# Reading the interface between a nanobody and RutC family protein yjgH

The starting design is a 118-residue nanobody that lays CDR2 along a helix of its target, RutC family protein yjgH from Chryseobacterium, while CDR1 and CDR3 cover the neighboring surface.

Target sequence: MENNKQPQLINPAELFNPAPYGFSHSISVESPSRMCFISGQSGGVGENHVLADDFKTQVQNALKNLQIVLQSHSMTFENIVKITLLIVDHNQEKLEIWTEEARKVWKSTLLPTSTLIPVSQLALPGMLFEIDAIALE

Starting nanobody: QVQLQESGGGLVQAGGSLRLSCAGSGRTSSIILVAWFRQAPGKEREFVSSIDFDFDFTVYRDSVKGRFTIARDNAANAVYLQMNSLKPEDTAVYYCAAKLRGELRHYWGQGTQVTVSS

Predicted starting complex, target first:
């Protein structure tokens, strides 16, 4: 029997409104048929992992890499229920850049749950941004 | 709700070509991704190709890259899979699947048989 239940997105009224920041407080999914755990995606382009110098371009490239992974599993950004952001030397300007880029890819009200972690460095020299994700269907 | 119908399957000799079509009806304006899968007897269903409508971005399974092309035709409300240089290993039932905005699950067609003879 196919289960027609939809994800339950809940932003309790007792908490601040997270939507302007591009995320949701909680998402529950009953009986997912597939779970996809996605390694952190950097802004490295192609098999040689070419990194742009600037943060914004690395964010854009990381989101494109995430899209490639999602589509390989026949999923979209709307399947993502949780992201973790790792940002080298995080500051308010970088938060604003992230929020603007995220708005371009999450185009519905089903916004992921999110944790942002400032870090001093990532795995390879020059990496400024990494996004980890869990997707369900 | 959306309904999907595949067509274009059949018998073809190795090296030949086929064009599969996935026609949608119902709430087709909400579709954000269409994918093709295939399933050979005794094997699990496997991903072949997909096209994301929001970003107009395509992905292919490695074994079909360069031989298969996925494209959409908004006027015909359809997605096509052009299959060139077919090999016996491409023999399978081919299914199209769609994902709708705001929903996690796929909607599936009934499948069309592709048989590639050597």
């Amino acid at each position: 029997m196919e289960n027609n239940k939809q994800p339950q997105l809940i932003n309790p009224a007792e908490l601040f409104n997270p939507a302007p920041y591009g995320f949701s407080h909680s998402i529950s999914v009953e009986s997912p048929s597939r779970m996809c755990f996605i390694s952190g995606q950097s802004g490295g382009v192609g098999e040689n992992h070419v990194l742009a110098d600037d943060f914004k371009t690395q964010v854009q490239n990381a989101l494109k890499n995430l899209q490639i992974v999602l589509q390989s599993h026949s999923m979209t950004f709307e399947n993502i229920v949780k992201i973790t952001l790792l940002i080298v030397d995080h500051n308010q300007e970088k938060l604003e850049i992230w929020t603007e880029e995220a708005r371009k890819v999450w185009k519905s009200t089903l916004l992921p749950t999110s944790t942002l972690i400032p870090v001093s460095q990532l795995a390879l020299p020059g990496m400024l941004f990494e996004i980890d994700a869990i997707a369900l269907e | 709700q959306v309904q999907l119908q595949e067509s274009g399957g059949g018998l073809v000799q190795a090296g030949g070509s086929l064009r599969l079509s996935c026609a949608g009806s119902g709430r087709t304006s909400s579709i954000i991704l269409v994918a093709w899968f295939r399933q050979a007897p005794g094997k699990e269903r496997e991903f072949v190709s997909s096209i994301d409508f929001d970003f107009d971005f395509t992905v292919y399974r490695d074994s079909v890259k360069g031989r298969f092309t996925i494209a959409r035709d908004n006027a015909a409300n359809a997605v096509y899979l052009q299959m060139n240089s077919l090999k016996p290993e491409d023999t399978a039932v081919y299914y199209c699947a769609a994902k709708l905005r705001g929903e996690l699950r796929h909607y599936w067609g009934q499948g069309t048989q592709v048989t590639v003879s050597s």

Numbering runs sequentially along each chain, with no antibody scheme. All structures and binding effects here are computed, and none is measured.

In CDR2, Phe55 and Phe57 lie against the helix carrying target Gln67, Ile68 and Gln71. CDR1's Ile32 and Leu33 cover target Thr76. In CDR3, Lys99 and Arg101 form salt bridges with target Glu137 and Glu78, respectively. Each mutant is built from and compared with the reference, the best design so far.

## CDR3 and the Gln71 patch

Q: What does R101N do in CDR3?

A: It is predicted to weaken binding. Arg101 pairs with target Glu78 and rests against Ser108, whereas the mutant cannot be placed reliably. Asparagine is shorter and neutral, so the loss of reach and charge is a plausible cause.

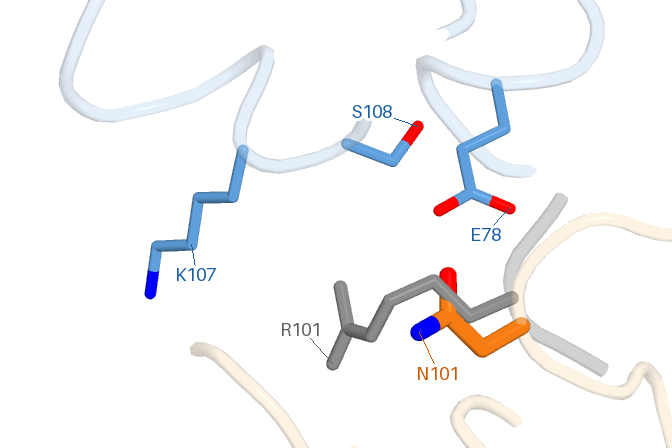
R101N near target Glu78, Lys107 and Ser108, with the old side chain gray, the new one orange and target residues blue. Dashes in these pictures mark polar contacts in a single prediction; a bond that most other predictions lack is treated as absent in the text.

Q: How does V59E fare in CDR2?

A: It comes out far behind in the prediction. Val59 leans on target Gln71, and with glutamate the model finds no dependable arrangement. A carboxylate here may have to shed water without gaining a positive partner.

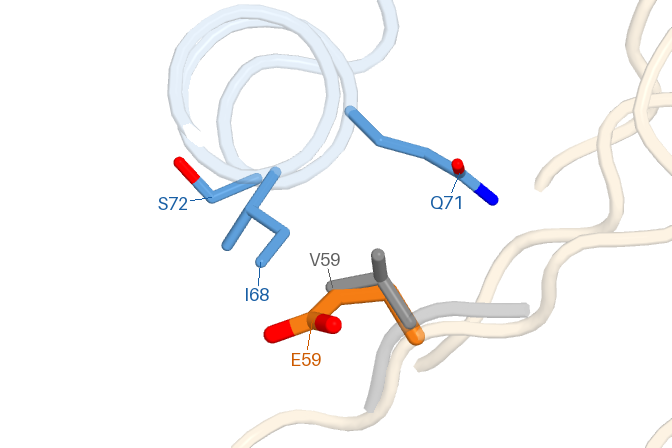
V59E beside target Ile68, Gln71 and Ser72.

Q: What follows from combining G102R and H106T in CDR3?

A: The pair is expected to hurt. Arg102 keeps glycine's backbone hydrogen bond to target Glu78 and adds a bond to Thr109. Thr106 still bonds to target Glu137 but gives up histidine's contacts with Ser74. The trade could be unfavorable, though neither mutation is tested alone.

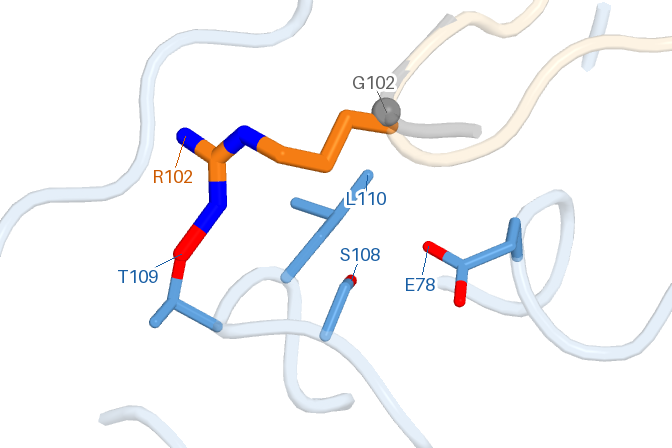
G102R with target Glu78, Ser108, Thr109 and Leu110.

Q: What happens with G102S and L104E, both in CDR3?

A: The result is a large predicted loss. In the reference, Gly102 bonds through its backbone to target Glu78, and Leu104 touches Pro7, Val29, Asn79 and Glu137. The mutant's placement is uncertain. Glu104 would bring negative charge near two target glutamates, which may repel it, but serine could also contribute.

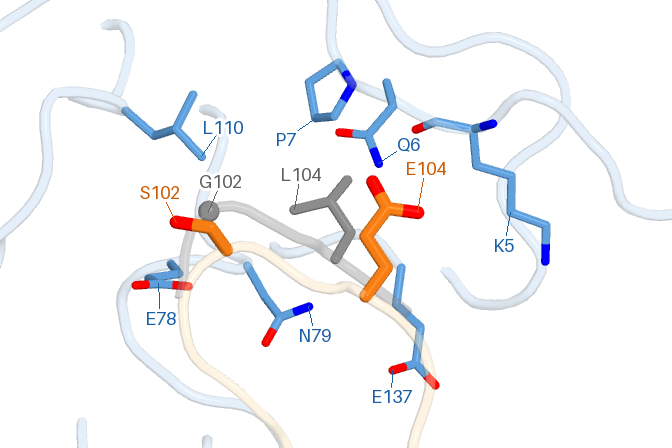
L104E and G102S near target Pro7, Glu78, Asn79 and Glu137.

Q: How do S50Y and F57N affect CDR2?

A: Together they are predicted to weaken binding greatly. Ser50 hydrogen-bonds to target Gln71, while Phe57 covers Gln67 and Ile68. No trustworthy complex emerges for the mutant. Tyrosine may crowd a small site, and asparagine removes a nonpolar ring from the helix; either could explain the result.

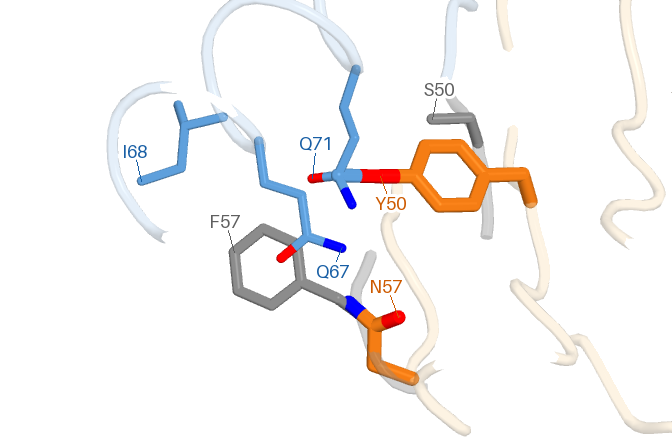
F57N and S50Y beside target Gln67, Ile68 and Gln71.

## CDR2 along the target helix

Q: What is the effect of F55Y with T58L?

A: This mutant falls behind in the prediction. Phe55 sits among target Gln67, Phe77, Val105 and Lys107, while Thr58 only grazes Gln71. The new binding geometry is unresolved. A tyrosine hydroxyl may suit that partly nonpolar patch poorly, though an effect of Leu58 cannot be excluded.

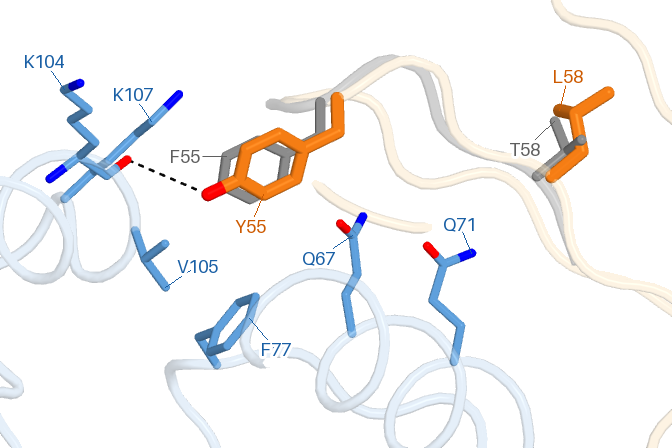
F55Y and T58L with target Gln67, Gln71, Phe77 and Val105.

Q: What does F57Y do on its own?

A: It is predicted to strengthen binding and becomes the reference. Tyr57 keeps the contact with target Ile68 and the backbone hydrogen bond to Gln71, but touches Lys64 in place of Gln67. Nearby, binder Leu33 gains contact with target Gln71, while binder Phe47 leaves Ser72 and binder Phe55 leaves Lys107. The hydroxyl makes no identified hydrogen bond, so the benefit may come from how the ring settles beside a polar neighbor.

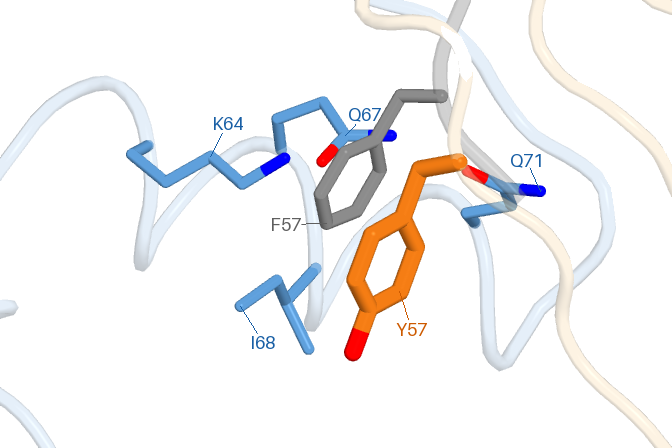
F57Y against target Lys64, Gln67, Ile68 and Gln71.

Q: What happens when Y57F is combined with G102N?

A: The combination is a predicted loss. Phe57 touches target Gln67 as well as Lys64 and Ile68, and Asn102 merely keeps the backbone bond to Glu78. Binder Lys99 loses its contacts with target Met75 and Asn79. The result fits a preference for Tyr57, although Asn102 may share the cost.

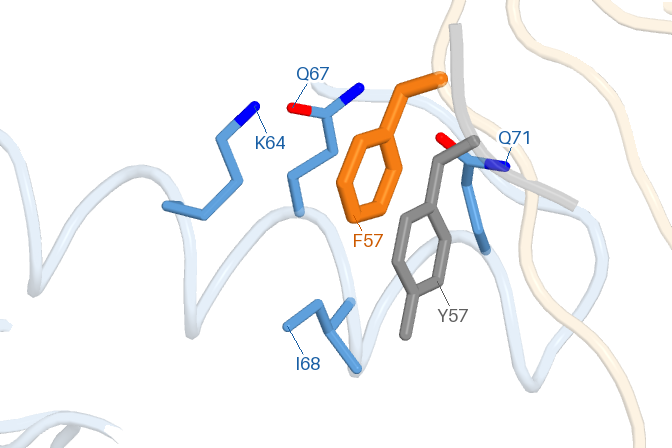
Y57F against target Lys64, Gln67, Ile68 and Gln71.

Q: How does D52L in CDR2 fare with G102T in CDR3?

A: They are expected to hurt badly. Asp52 only brushes target Gln67, Gln71 and Thr76, and Gly102 supplies a backbone bond to Glu78. The mutant has no reliable modelled position. Leucine may suit these polar surroundings poorly, or branched threonine may strain CDR3, but the contacts cannot decide.

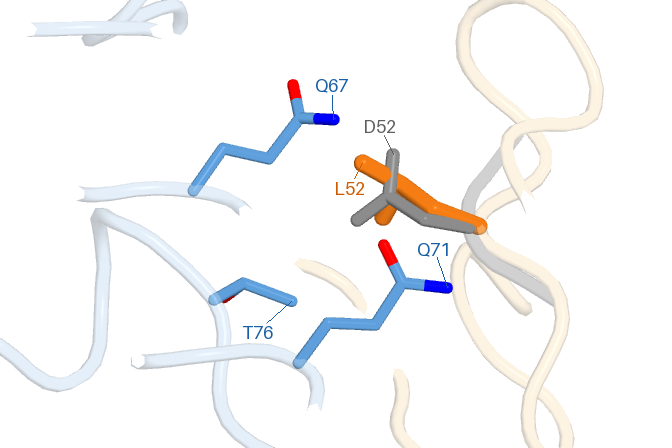
D52L near target Gln67, Gln71 and Thr76.

Q: What comes of T58P in CDR2 with H106S in CDR3?

A: The mutant comes out behind in the prediction. Pro58, like threonine, hardly reaches target Gln71. Ser106 keeps the bond to target Glu137 but loses histidine's hold on Ser74. Binder Asp52 gains a bond to target Gln67, while binder Lys99 loses one to Asn79. These mixed changes leave the cause open, and proline might also distort the backbone.

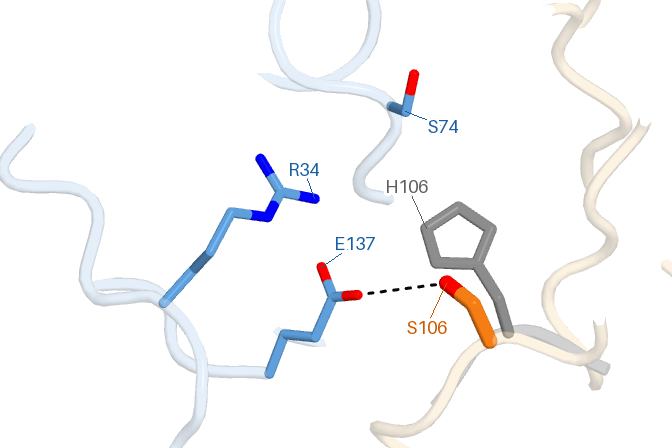
H106S with target Arg34, Ser74 and Glu137.

## CDR1 and the surface around Glu78

Q: What does I32S do in CDR1?

A: It is expected to hurt. Ile32 rests on target Thr76, which serine scarcely reaches, and binder Leu33 loses contact with target Gln71. Isoleucine's nonpolar bulk probably covers the threonine and helps position the loop.

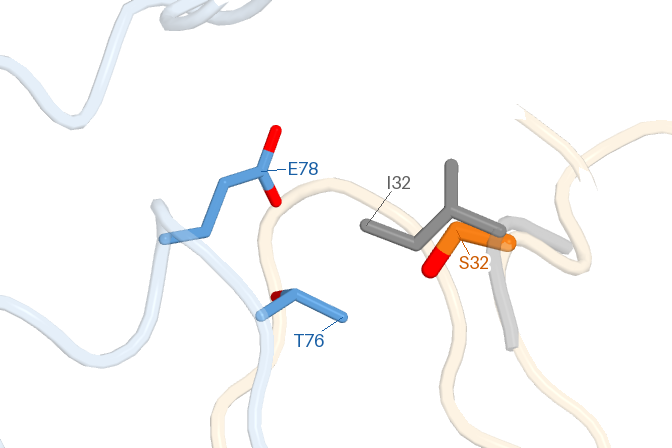
I32S beside target Thr76 and Glu78.

Q: How does L104R fare in CDR3?

A: It comes out ahead in the prediction and is carried forward. Arg104 retains leucine's contacts with target Pro7 and Asn79, including the backbone bond to Asn79. It leaves Val29 and Glu137, reaches Leu110, and hydrogen-bonds to the backbone of Glu78. Arginine plausibly suits this site because its long stem offers packing surface while its tip donates hydrogen bonds.

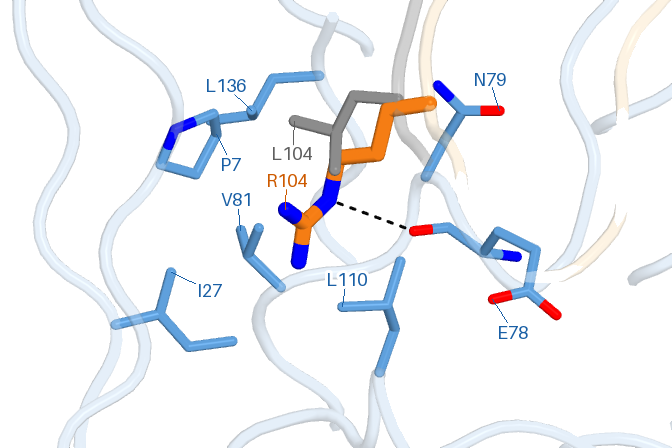
L104R among target Pro7, Glu78, Asn79 and Leu110.

Q: What follows from D52H in CDR2 with R104N in CDR3?

A: A large loss is predicted. His52 remains only loosely in touch with the target. Asn104 keeps target Pro7 and Asn79 but loses Leu110 and the bond to the Glu78 backbone, and binder Phe55 loses contact with target Lys64. Shortening residue 104 removes just what arginine added, a likely cost, although His52 may matter too.

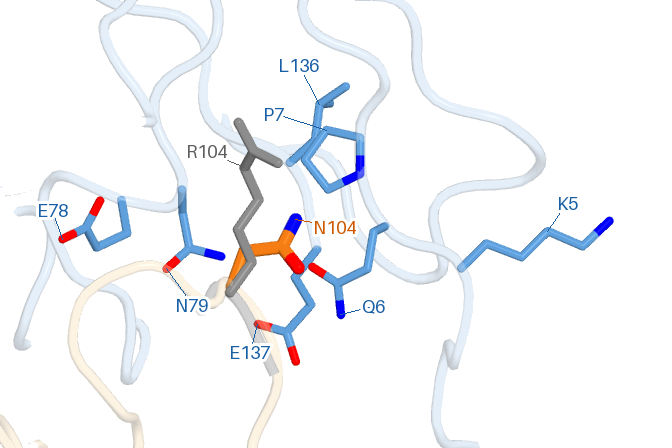
R104N near target Pro7, Glu78, Asn79 and Glu137.

Q: What is the effect of D54S in CDR2 with R101K in CDR3?

A: They are predicted to weaken binding. In this reference, Asp54 forms a salt bridge with target Lys107, and Arg101 lies against that lysine despite their like charges. Ser54 makes no lasting contact, and Lys101 only skims target Glu78 and Lys107. Losing the charge pair, arginine's broad contact surface, or both could be responsible.

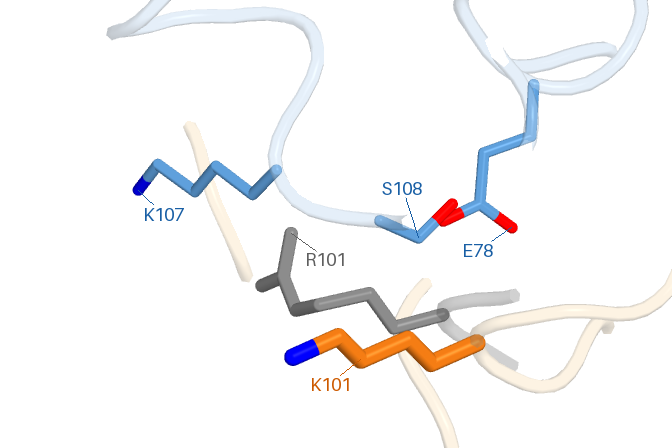
R101K near target Glu78, Lys107 and Ser108.

## The helix and its neighboring loops

Q: How does F55W in CDR2 fare with G102Q in CDR3?

A: The pair is expected to help, and both mutations enter the reference. Trp55 keeps phenylalanine's contacts with target Lys64, Gln67, Phe77 and Val105 and extends to Leu63. Gln102 reaches target Ser108 and Leu110 and hydrogen-bonds to the side chain and backbone of Thr109. A broader ring and a long amide both seem to fit, so the credit cannot be divided.

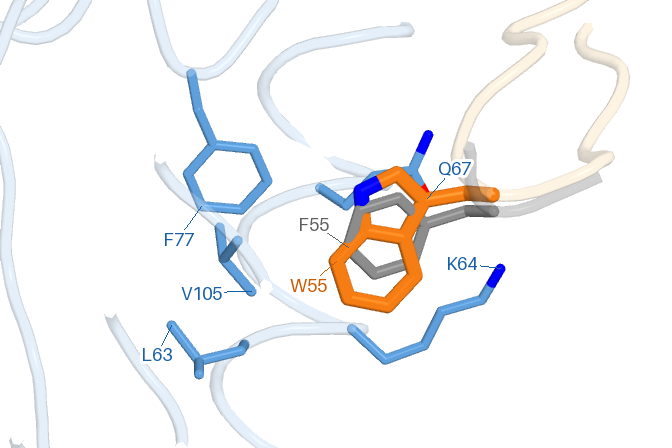
F55W among target Leu63, Lys64, Gln67, Phe77 and Val105.

Q: What happens with L33F in CDR1 and D54Q in CDR2?

A: The prediction puts this mutant far behind. Phe33 adds target Gln71 and Ser74 to leucine's contact with Thr76, but binder Phe37 loses contact with Ser74 and binder His106 loses a hydrogen bond to it. Neutral Gln54 forfeits the salt bridge to target Lys107. The ring may displace its neighbors, and the missing charge may add to the cost.

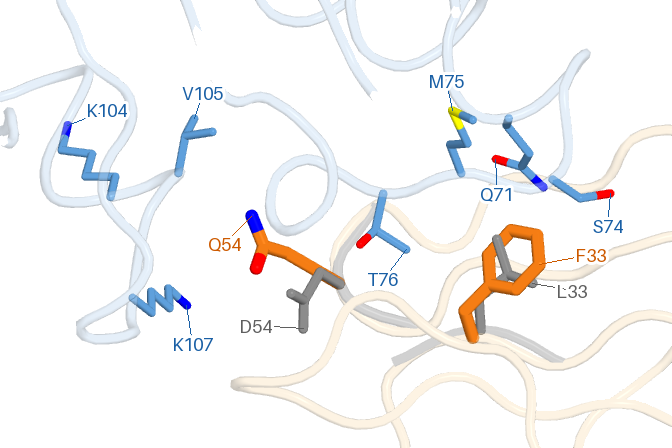
L33F and D54Q with target Gln71, Ser74, Thr76 and Lys107.

Q: What do S50N in CDR2 and H106T in CDR3 do together?

A: They give a predicted gain and are both kept. Asn50 bonds to target Gln71, as serine does, but also lies against it and bonds to Ser74. Thr106 keeps the bond to target Glu137 while releasing Ser74. Binder Asp52 and Trp55 gain bonds to target Gln67, though binder Lys99 loses its contacts with Met75 and Asn79. H106T also appears in an earlier predicted loss, so it may depend on context, with Asn50 perhaps taking over at Ser74.

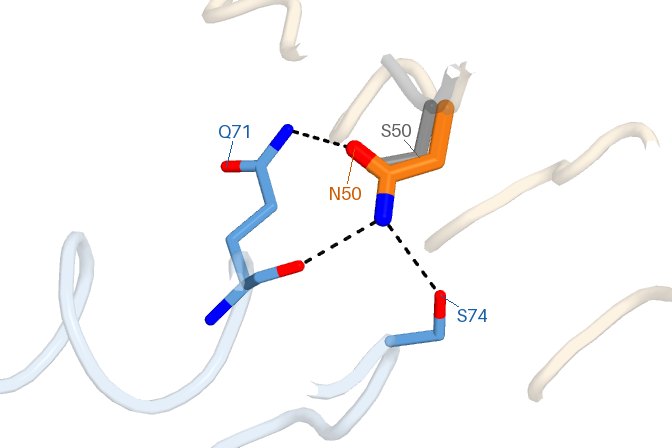
S50N beside target Gln71 and Ser74.

Q: What is the effect of Q102H with R104D in CDR3?

A: Binding is predicted to weaken sharply. The reference's Gln102 bonds to target Thr109, and Arg104 spans Pro7, Asn79 and Leu110. The mutant cannot be positioned with confidence. Short, negative aspartate probably suits the surroundings of target Glu78 poorly, and histidine may not reproduce glutamine's bonds.

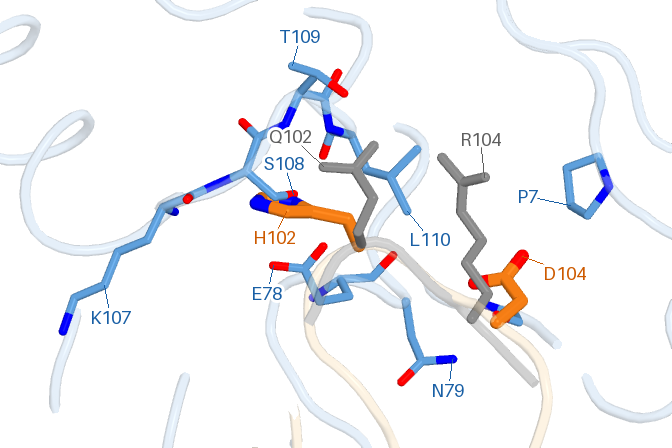
R104D and Q102H laid onto the earlier design's pose, near target Glu78, Asn79, Thr109 and Leu110.

## What this target wants

The best design carries S50N, F55W, F57Y, G102Q, L104R and H106T. It comes out far ahead of the start in the prediction, with a confidently modelled interface.

Final nanobody: QVQLQESGGGLVQAGGSLRLSCAGSGRTSSIILVAWFRQAPGKEREFVSNIDFDWDYTVYRDSVKGRFTIARDNAANAVYLQMNSLKPEDTAVYYCAAKLRQERRTYWGQGTQVTVSS

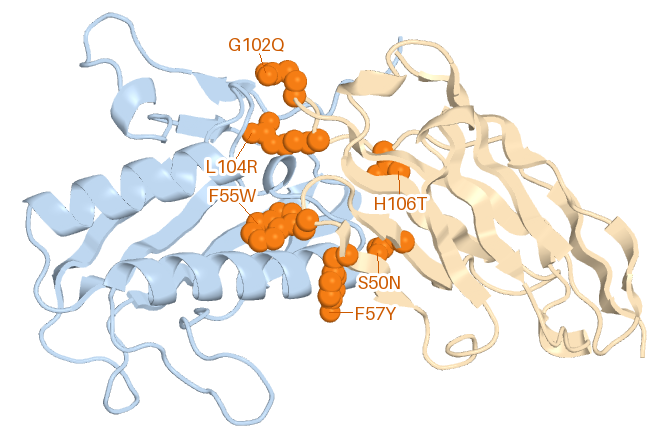
The final complex, with the target pale blue, the binder pale orange and side chains that differ from the start as orange spheres.

Along the target helix, the predictions favor aromatic side chains: Tyr57 over Ile68, and Trp55 on the patch around Leu63, Phe77 and Val105. Binder Asn50 links target Gln71 and Ser74, Asp52 bonds to Gln67, and Ile32 and Leu33 provide nonpolar cover for Thr76. The best design also retains two salt bridges, from binder Asp54 to target Lys107 and from binder Lys99 to target Glu137.

In CDR3, the predictions favor long side chains that donate hydrogen bonds, most clearly Arg104, with Gln102 reaching target Thr109. Small Thr106 is accommodated alongside Asn50. Support for the new residues at 50, 55, 102 and 106 comes only from paired mutations.

The single mutations argue against glutamate at binder position 59, serine at 32 and asparagine at 101. With less certainty, the paired ones disfavor acidic or short residues at 104, removing the negative charge at 52 or 54, and bulky rings at 33 or 50.